# Nanobody replacements against a DUF1353 protein

The target is a DUF1353 domain-containing protein from a Lentisphaerota bacterium.

Target sequence: MATWKYLLDGDLEHWIADEAAPRFSNPWLMIERDGDGTRIRVRAGYAWDGCTGAPDLPGTRQASCLHDAVYQFAEAIGAASGWSVRAVLRWGDQLFRERMQADGAARPVVWLYFLAVRLFGYAFHAAVRRLRAWRNR

Starting nanobody, numbered sequentially along the chain: QVQLQESGGGLVQAGGSLRLSCAASGITISGNLLAWYRQTPGKQRERIAIIASPDLTWYVDSVKGRFTISRDDAKNTMYLQMNSLIPEDTAVYYCNLIRKIPGGIEEFWGRGTQVTVSS

All structures and changes in binding described here come from computation, and none has been measured.

## CDR3 and the target's helices

The first candidate, I101G in the nanobody's CDR3, scores level with the starting design. Position 101 hydrogen-bonds to target Q72 through its backbone, which glycine can do too, so the isoleucine side chain seems dispensable. Next door, binder K100 trades a hydrogen bond to target Y46 for one to Q72. The starting design remains the running best.

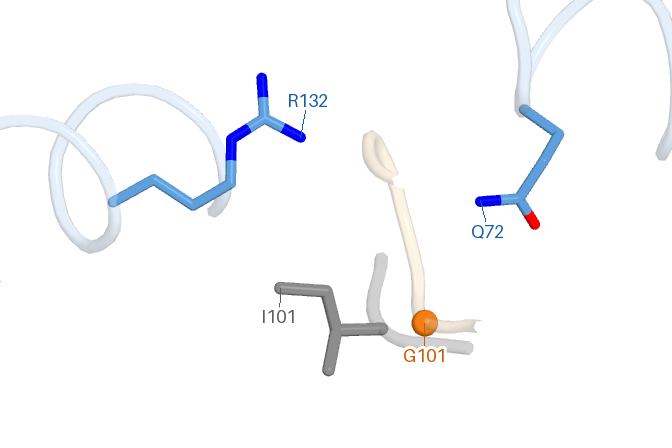
I101G near target Q72 and R132, with the old side chain gray, the new one orange and target residues blue. Dashes in these pictures mark polar contacts in a single prediction; a bond that most other predictions lack is treated as absent in the text.

G31N + P102Y + G103Q + I105S comes out about even in the prediction. In CDR3, Y102 packs against target F124 and H125 where proline lay against V128, and Q103 also settles on H125. The small S105 only grazes target Q72, giving up isoleucine's packing on Q72 and F73, while N31 in CDR1 stays peripheral. Gains and losses may cancel, and none of the replacements is kept.

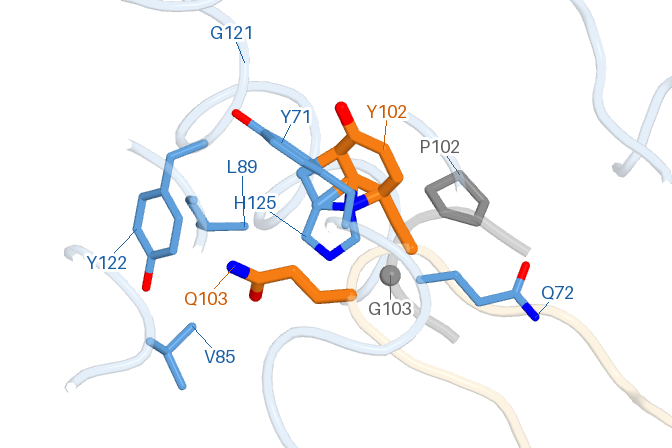
G103Q and P102Y, with target residues including Y71, Q72 and H125.

## CDR2, CDR1 and the target's N-terminal stretch

With T57A, the modelled interaction is essentially unchanged. Threonine and alanine at this CDR2 position both just brush target L7, so the lost hydroxyl and methyl groups probably contribute little. Threonine stays.

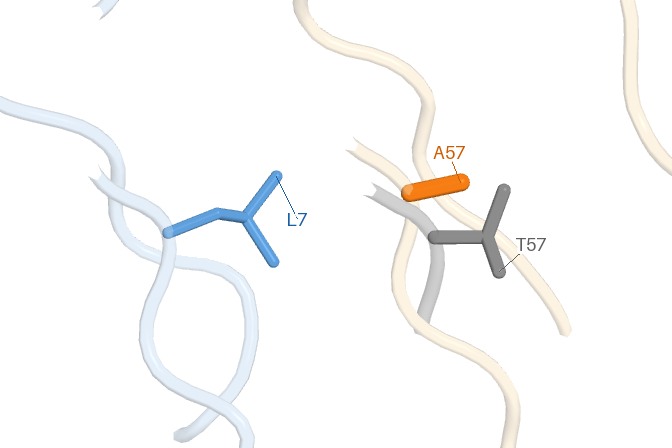
T57A beside target L7.

I50T + L56P + G104E + I105V scores far below the running best, and the complex can no longer be modelled with confidence. In the running best, binder I50 packs on target L7, W28 and G45, and L56 lies along the stretch from W4 to L7. A polar threonine and a rigid proline could each disturb that packing, but the two CDR3 replacements could also be responsible. All four are dropped.

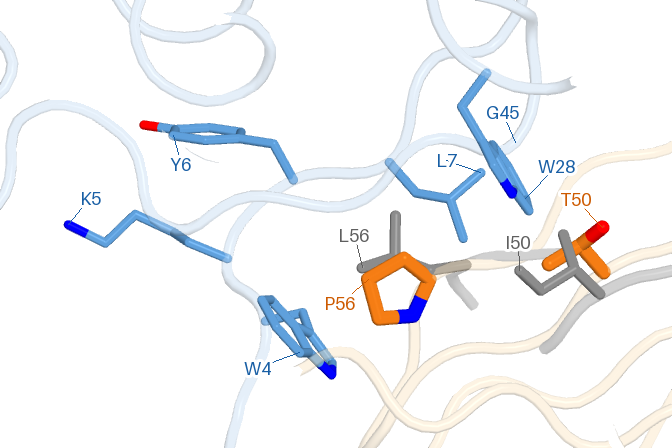
L56P and I50T, with target W4 through L7, W28 and G45.

G31L, in CDR1, makes no real difference to the prediction and is not kept. Leucine skims target M1 and W4 just as glycine does, so the added hydrophobic side chain apparently finds nowhere to bury itself.

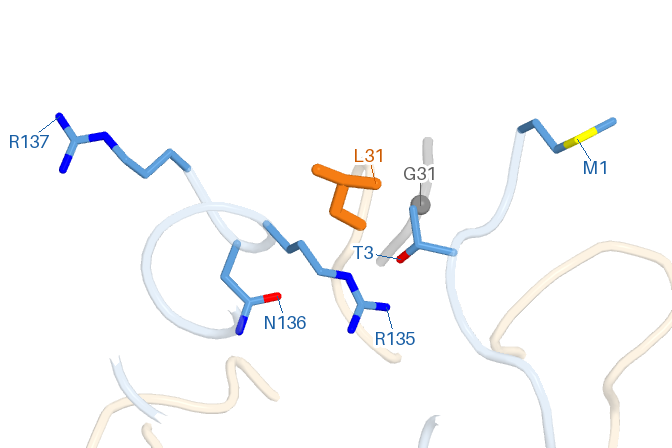
G31L near target M1, T3 and residues R135 to R137.

## Around target D68, Q72 and F73

I105R comes out ahead in the prediction. Isoleucine at this CDR3 position packs on target Q72 and F73. The longer arginine packs on W4, Y46 and Q72, hydrogen-bonds to Y46 and the backbone of A47, and forms a salt bridge with D68.

In the starting design, those polar contacts belong to binder K100, which now gives them up and pairs with target D49. The gain may come from engaging two acidic residues, each with its own positive partner. I105R joins the running best.

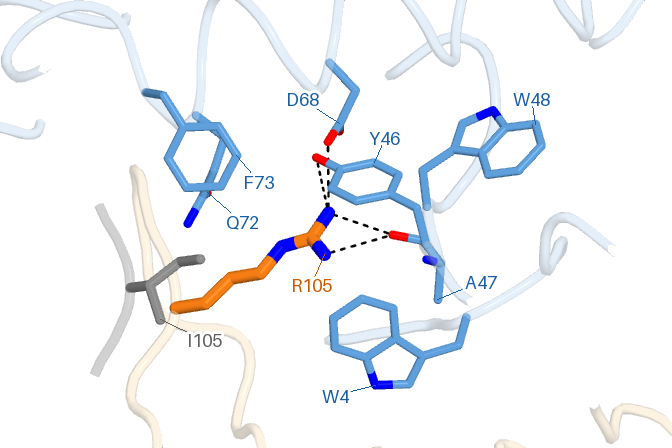
I105R among target residues including W4, Y46, A47, D68 and Q72.

R105F makes the modelled interaction stronger again. Phenylalanine cannot make arginine's polar contacts, but it packs on target W28, Q72 and F73. Binder K100 leaves D49, regains its salt bridge with D68 and packs on Y46. Binder I50 picks up packing on W28, while G31 loses a backbone hydrogen bond to target W4.

A plausible reading is that lysine can satisfy D68 by itself, leaving position 105 free to put a ring between two of the target's aromatic residues. F105 is carried forward.

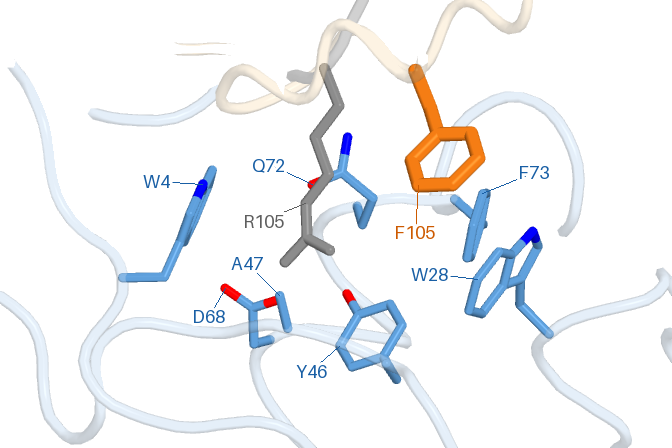
R105F with target residues including W28, D68, Q72 and F73.

## Around target W4 and the chain's tip

L33F + L56H + G104A + F105I falls far behind in the prediction and yields no reliable binding pose. In the running best, binder L33 and L56 both pack on target W4, with L33 also meeting A47. Rings in place of these leucines might crowd the tryptophan, and F105I removes the ring that reaches W28. The loss cannot be assigned to any single replacement, and the set is discarded.

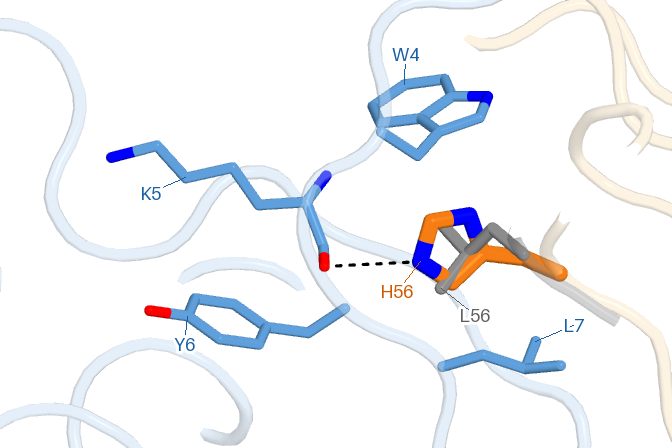
L56H against target W4, K5, Y6 and L7.

S30G scores about the same as the running best. This CDR1 serine makes only glancing contact with target M1, and glycine makes no consistent contact, so there seems little to lose. Serine remains.

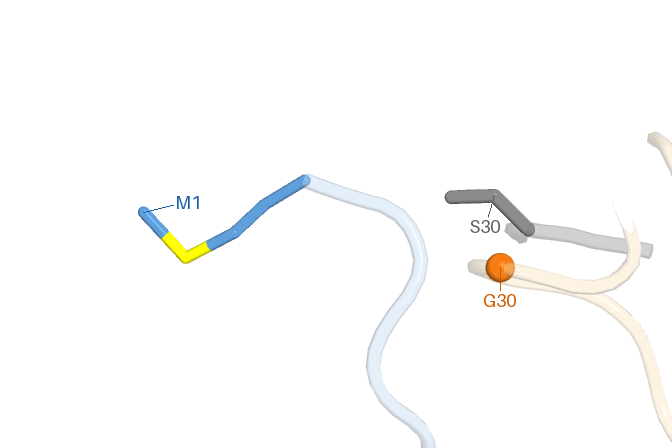
S30G beside target M1.

## Where CDR2 and CDR3 meet the target

I50V + S53N + T57S + G104Y scores above the running best. Where S53 has no lasting contact, N53 packs on target T3 and W4 and hydrogen-bonds to the W4 backbone. Y104 keeps glycine's backbone hydrogen bond to target Q72 and adds packing on R132, a natural partner for an aromatic ring.

The smaller V50 holds on to target L7 and G45 but lets go of W28, and S57 remains marginal. The new contacts at 53 and 104 are the likeliest sources of the gain, though neither is tested alone. All four replacements enter the running best.

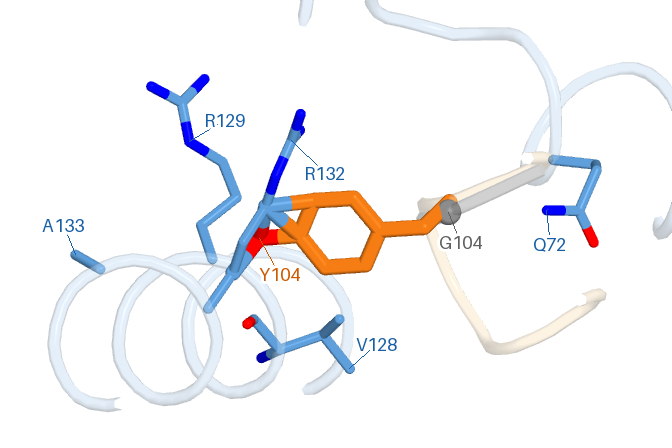
G104Y with target Q72, V128, R129, R132 and A133.

I101G, now in this updated background, leaves the modelled interaction much as it is. The backbone hydrogen bond to target Q72 again survives, supporting the idea that the main chain does the work here. Isoleucine is retained.

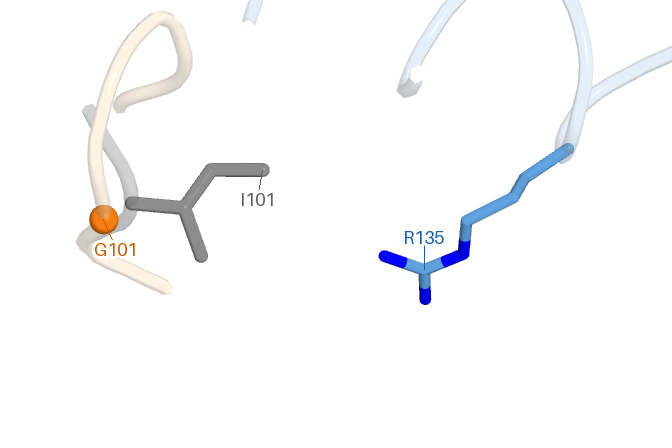
I101G shown with target R135.

V50F makes the modelled interaction much weaker. Phenylalanine keeps valine's packing on target L7 and G45 and adds W28, so the contacts alone do not explain the drop. Isoleucine also reaches W28 in earlier designs, which makes that contact an unlikely culprit. Perhaps the rigid ring is too bulky for a space that accommodates both smaller side chains. V50 stays.

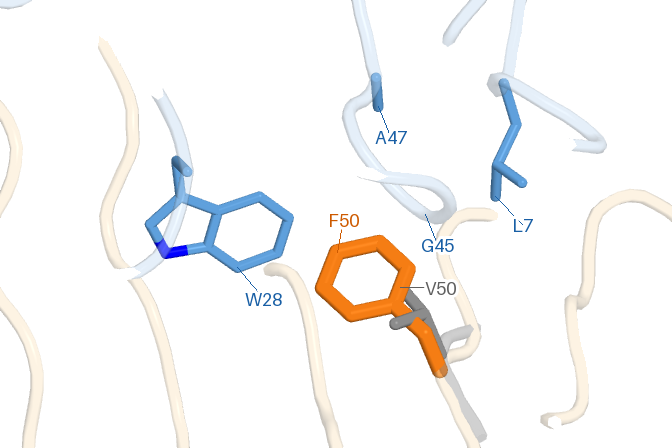
V50F among target L7, W28, G45 and A47.

G103L comes out neither ahead nor behind in the prediction. Glycine lightly touches target Y71, Q72 and V128, whereas leucine packs on F124, H125 and V128. The hydrophobic contact looks suitable but brings no net benefit, possibly because the loop gives up glycine's flexibility to make it. The running best keeps glycine.

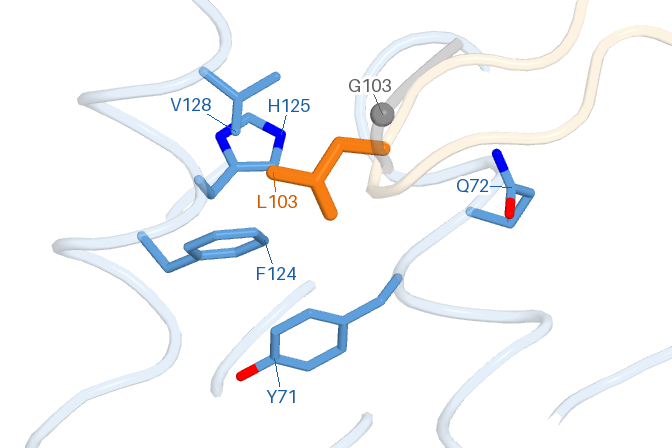
G103L near target Y71, Q72, F124, H125 and V128.

## The binder residues flanking target W4

L56V scores below the running best. Leucine spans target W4, Y6 and L7, but the shorter valine reaches only L7, and binder N53 also loses its packing on W4. Both side chains are hydrophobic, so the difference is probably one of reach and shape. L56 is retained.

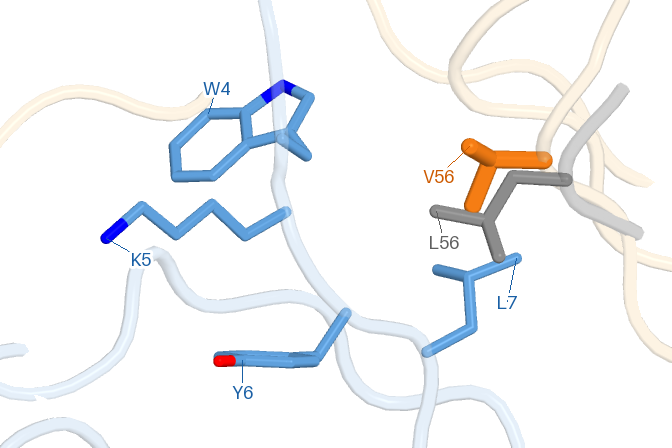
L56V alongside target W4, K5, Y6 and L7.

With G31W + N53W + L56W + K100L, the modelled interaction weakens sharply and no trustworthy pose emerges. Three tryptophans arrive at positions that all border target W4, where they may compete for room. Leucine at 100 also cannot reproduce lysine's salt bridge with target D68 or its side-chain hydrogen bonding. These effects cannot be separated, and nothing is carried forward.

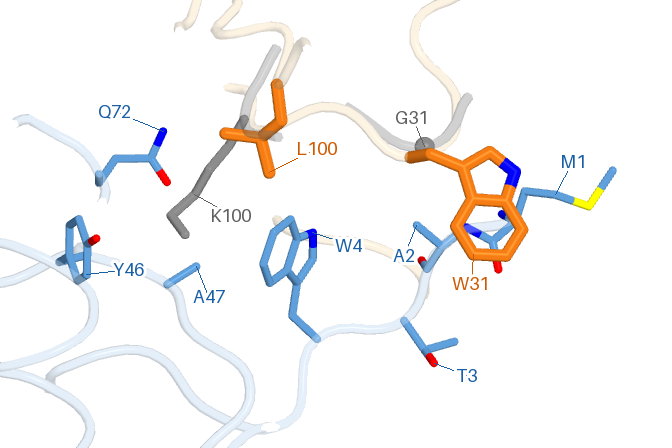
K100L and G31W, laid onto the running best's pose, with target residues including W4, Y46 and Q72.

K100S comes out far behind in the prediction. Lysine packs on target W4, Y46 and Q72, hydrogen-bonds to Q72 and forms the salt bridge with D68. Serine keeps the W4 packing and a hydrogen bond to Q72 but loses the rest. The site appears to need a long, positively charged side chain, although this replacement removes length and charge together. K100 stays.

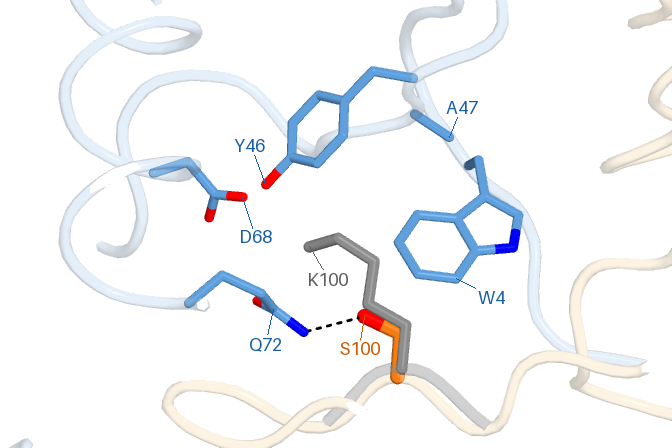
K100S with target W4, Y46, A47, D68 and Q72.

## What this target wants from a binder

The best design overall carries I50V + S53N + T57S + G104Y + I105F relative to the start. It scores far above the starting nanobody, and its interface is predicted with confidence.

Final sequence: QVQLQESGGGLVQAGGSLRLSCAASGITISGNLLAWYRQTPGKQRERIAVIANPDLSWYVDSVKGRFTISRDDAKNTMYLQMNSLIPEDTAVYYCNLIRKIPGYFEEFWGRGTQVTVSS

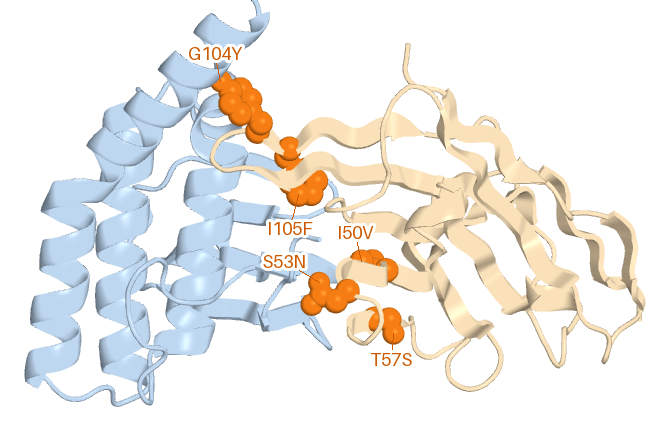
The whole final complex, with the target pale blue, the binder pale orange and side chains that differ from the start as orange spheres.

In CDR3, the predictions favor lysine at 100, which reaches past target W4 and Y46 to pair with D68, and phenylalanine at 105, which contacts target W28, Q72 and F73. The backbones of binder residues 101 and 104 hydrogen-bond to target Q72.

In CDR2, they favor leucine at 56, spanning target W4, Y6 and L7, and a modest aliphatic side chain such as valine or isoleucine at 50. Asparagine at 53 and, back in CDR3, tyrosine at 104 add contacts with target W4 and R132 respectively, but are supported only as part of a group.

The binder's A52, W58, I98 and framework R47 also sit in the interface and are never varied, while L33 is never varied alone. Positions 30, 31, 57, 101 and 103 are indifferent to the single replacements tried.

The predictions argue against a short, uncharged residue at 100, a shorter side chain at 56 and a bulky ring at 50. They also suggest caution about changing several close-packed residues at once. Extra contact is not enough by itself: here it accompanies better, unchanged and much worse predicted binding.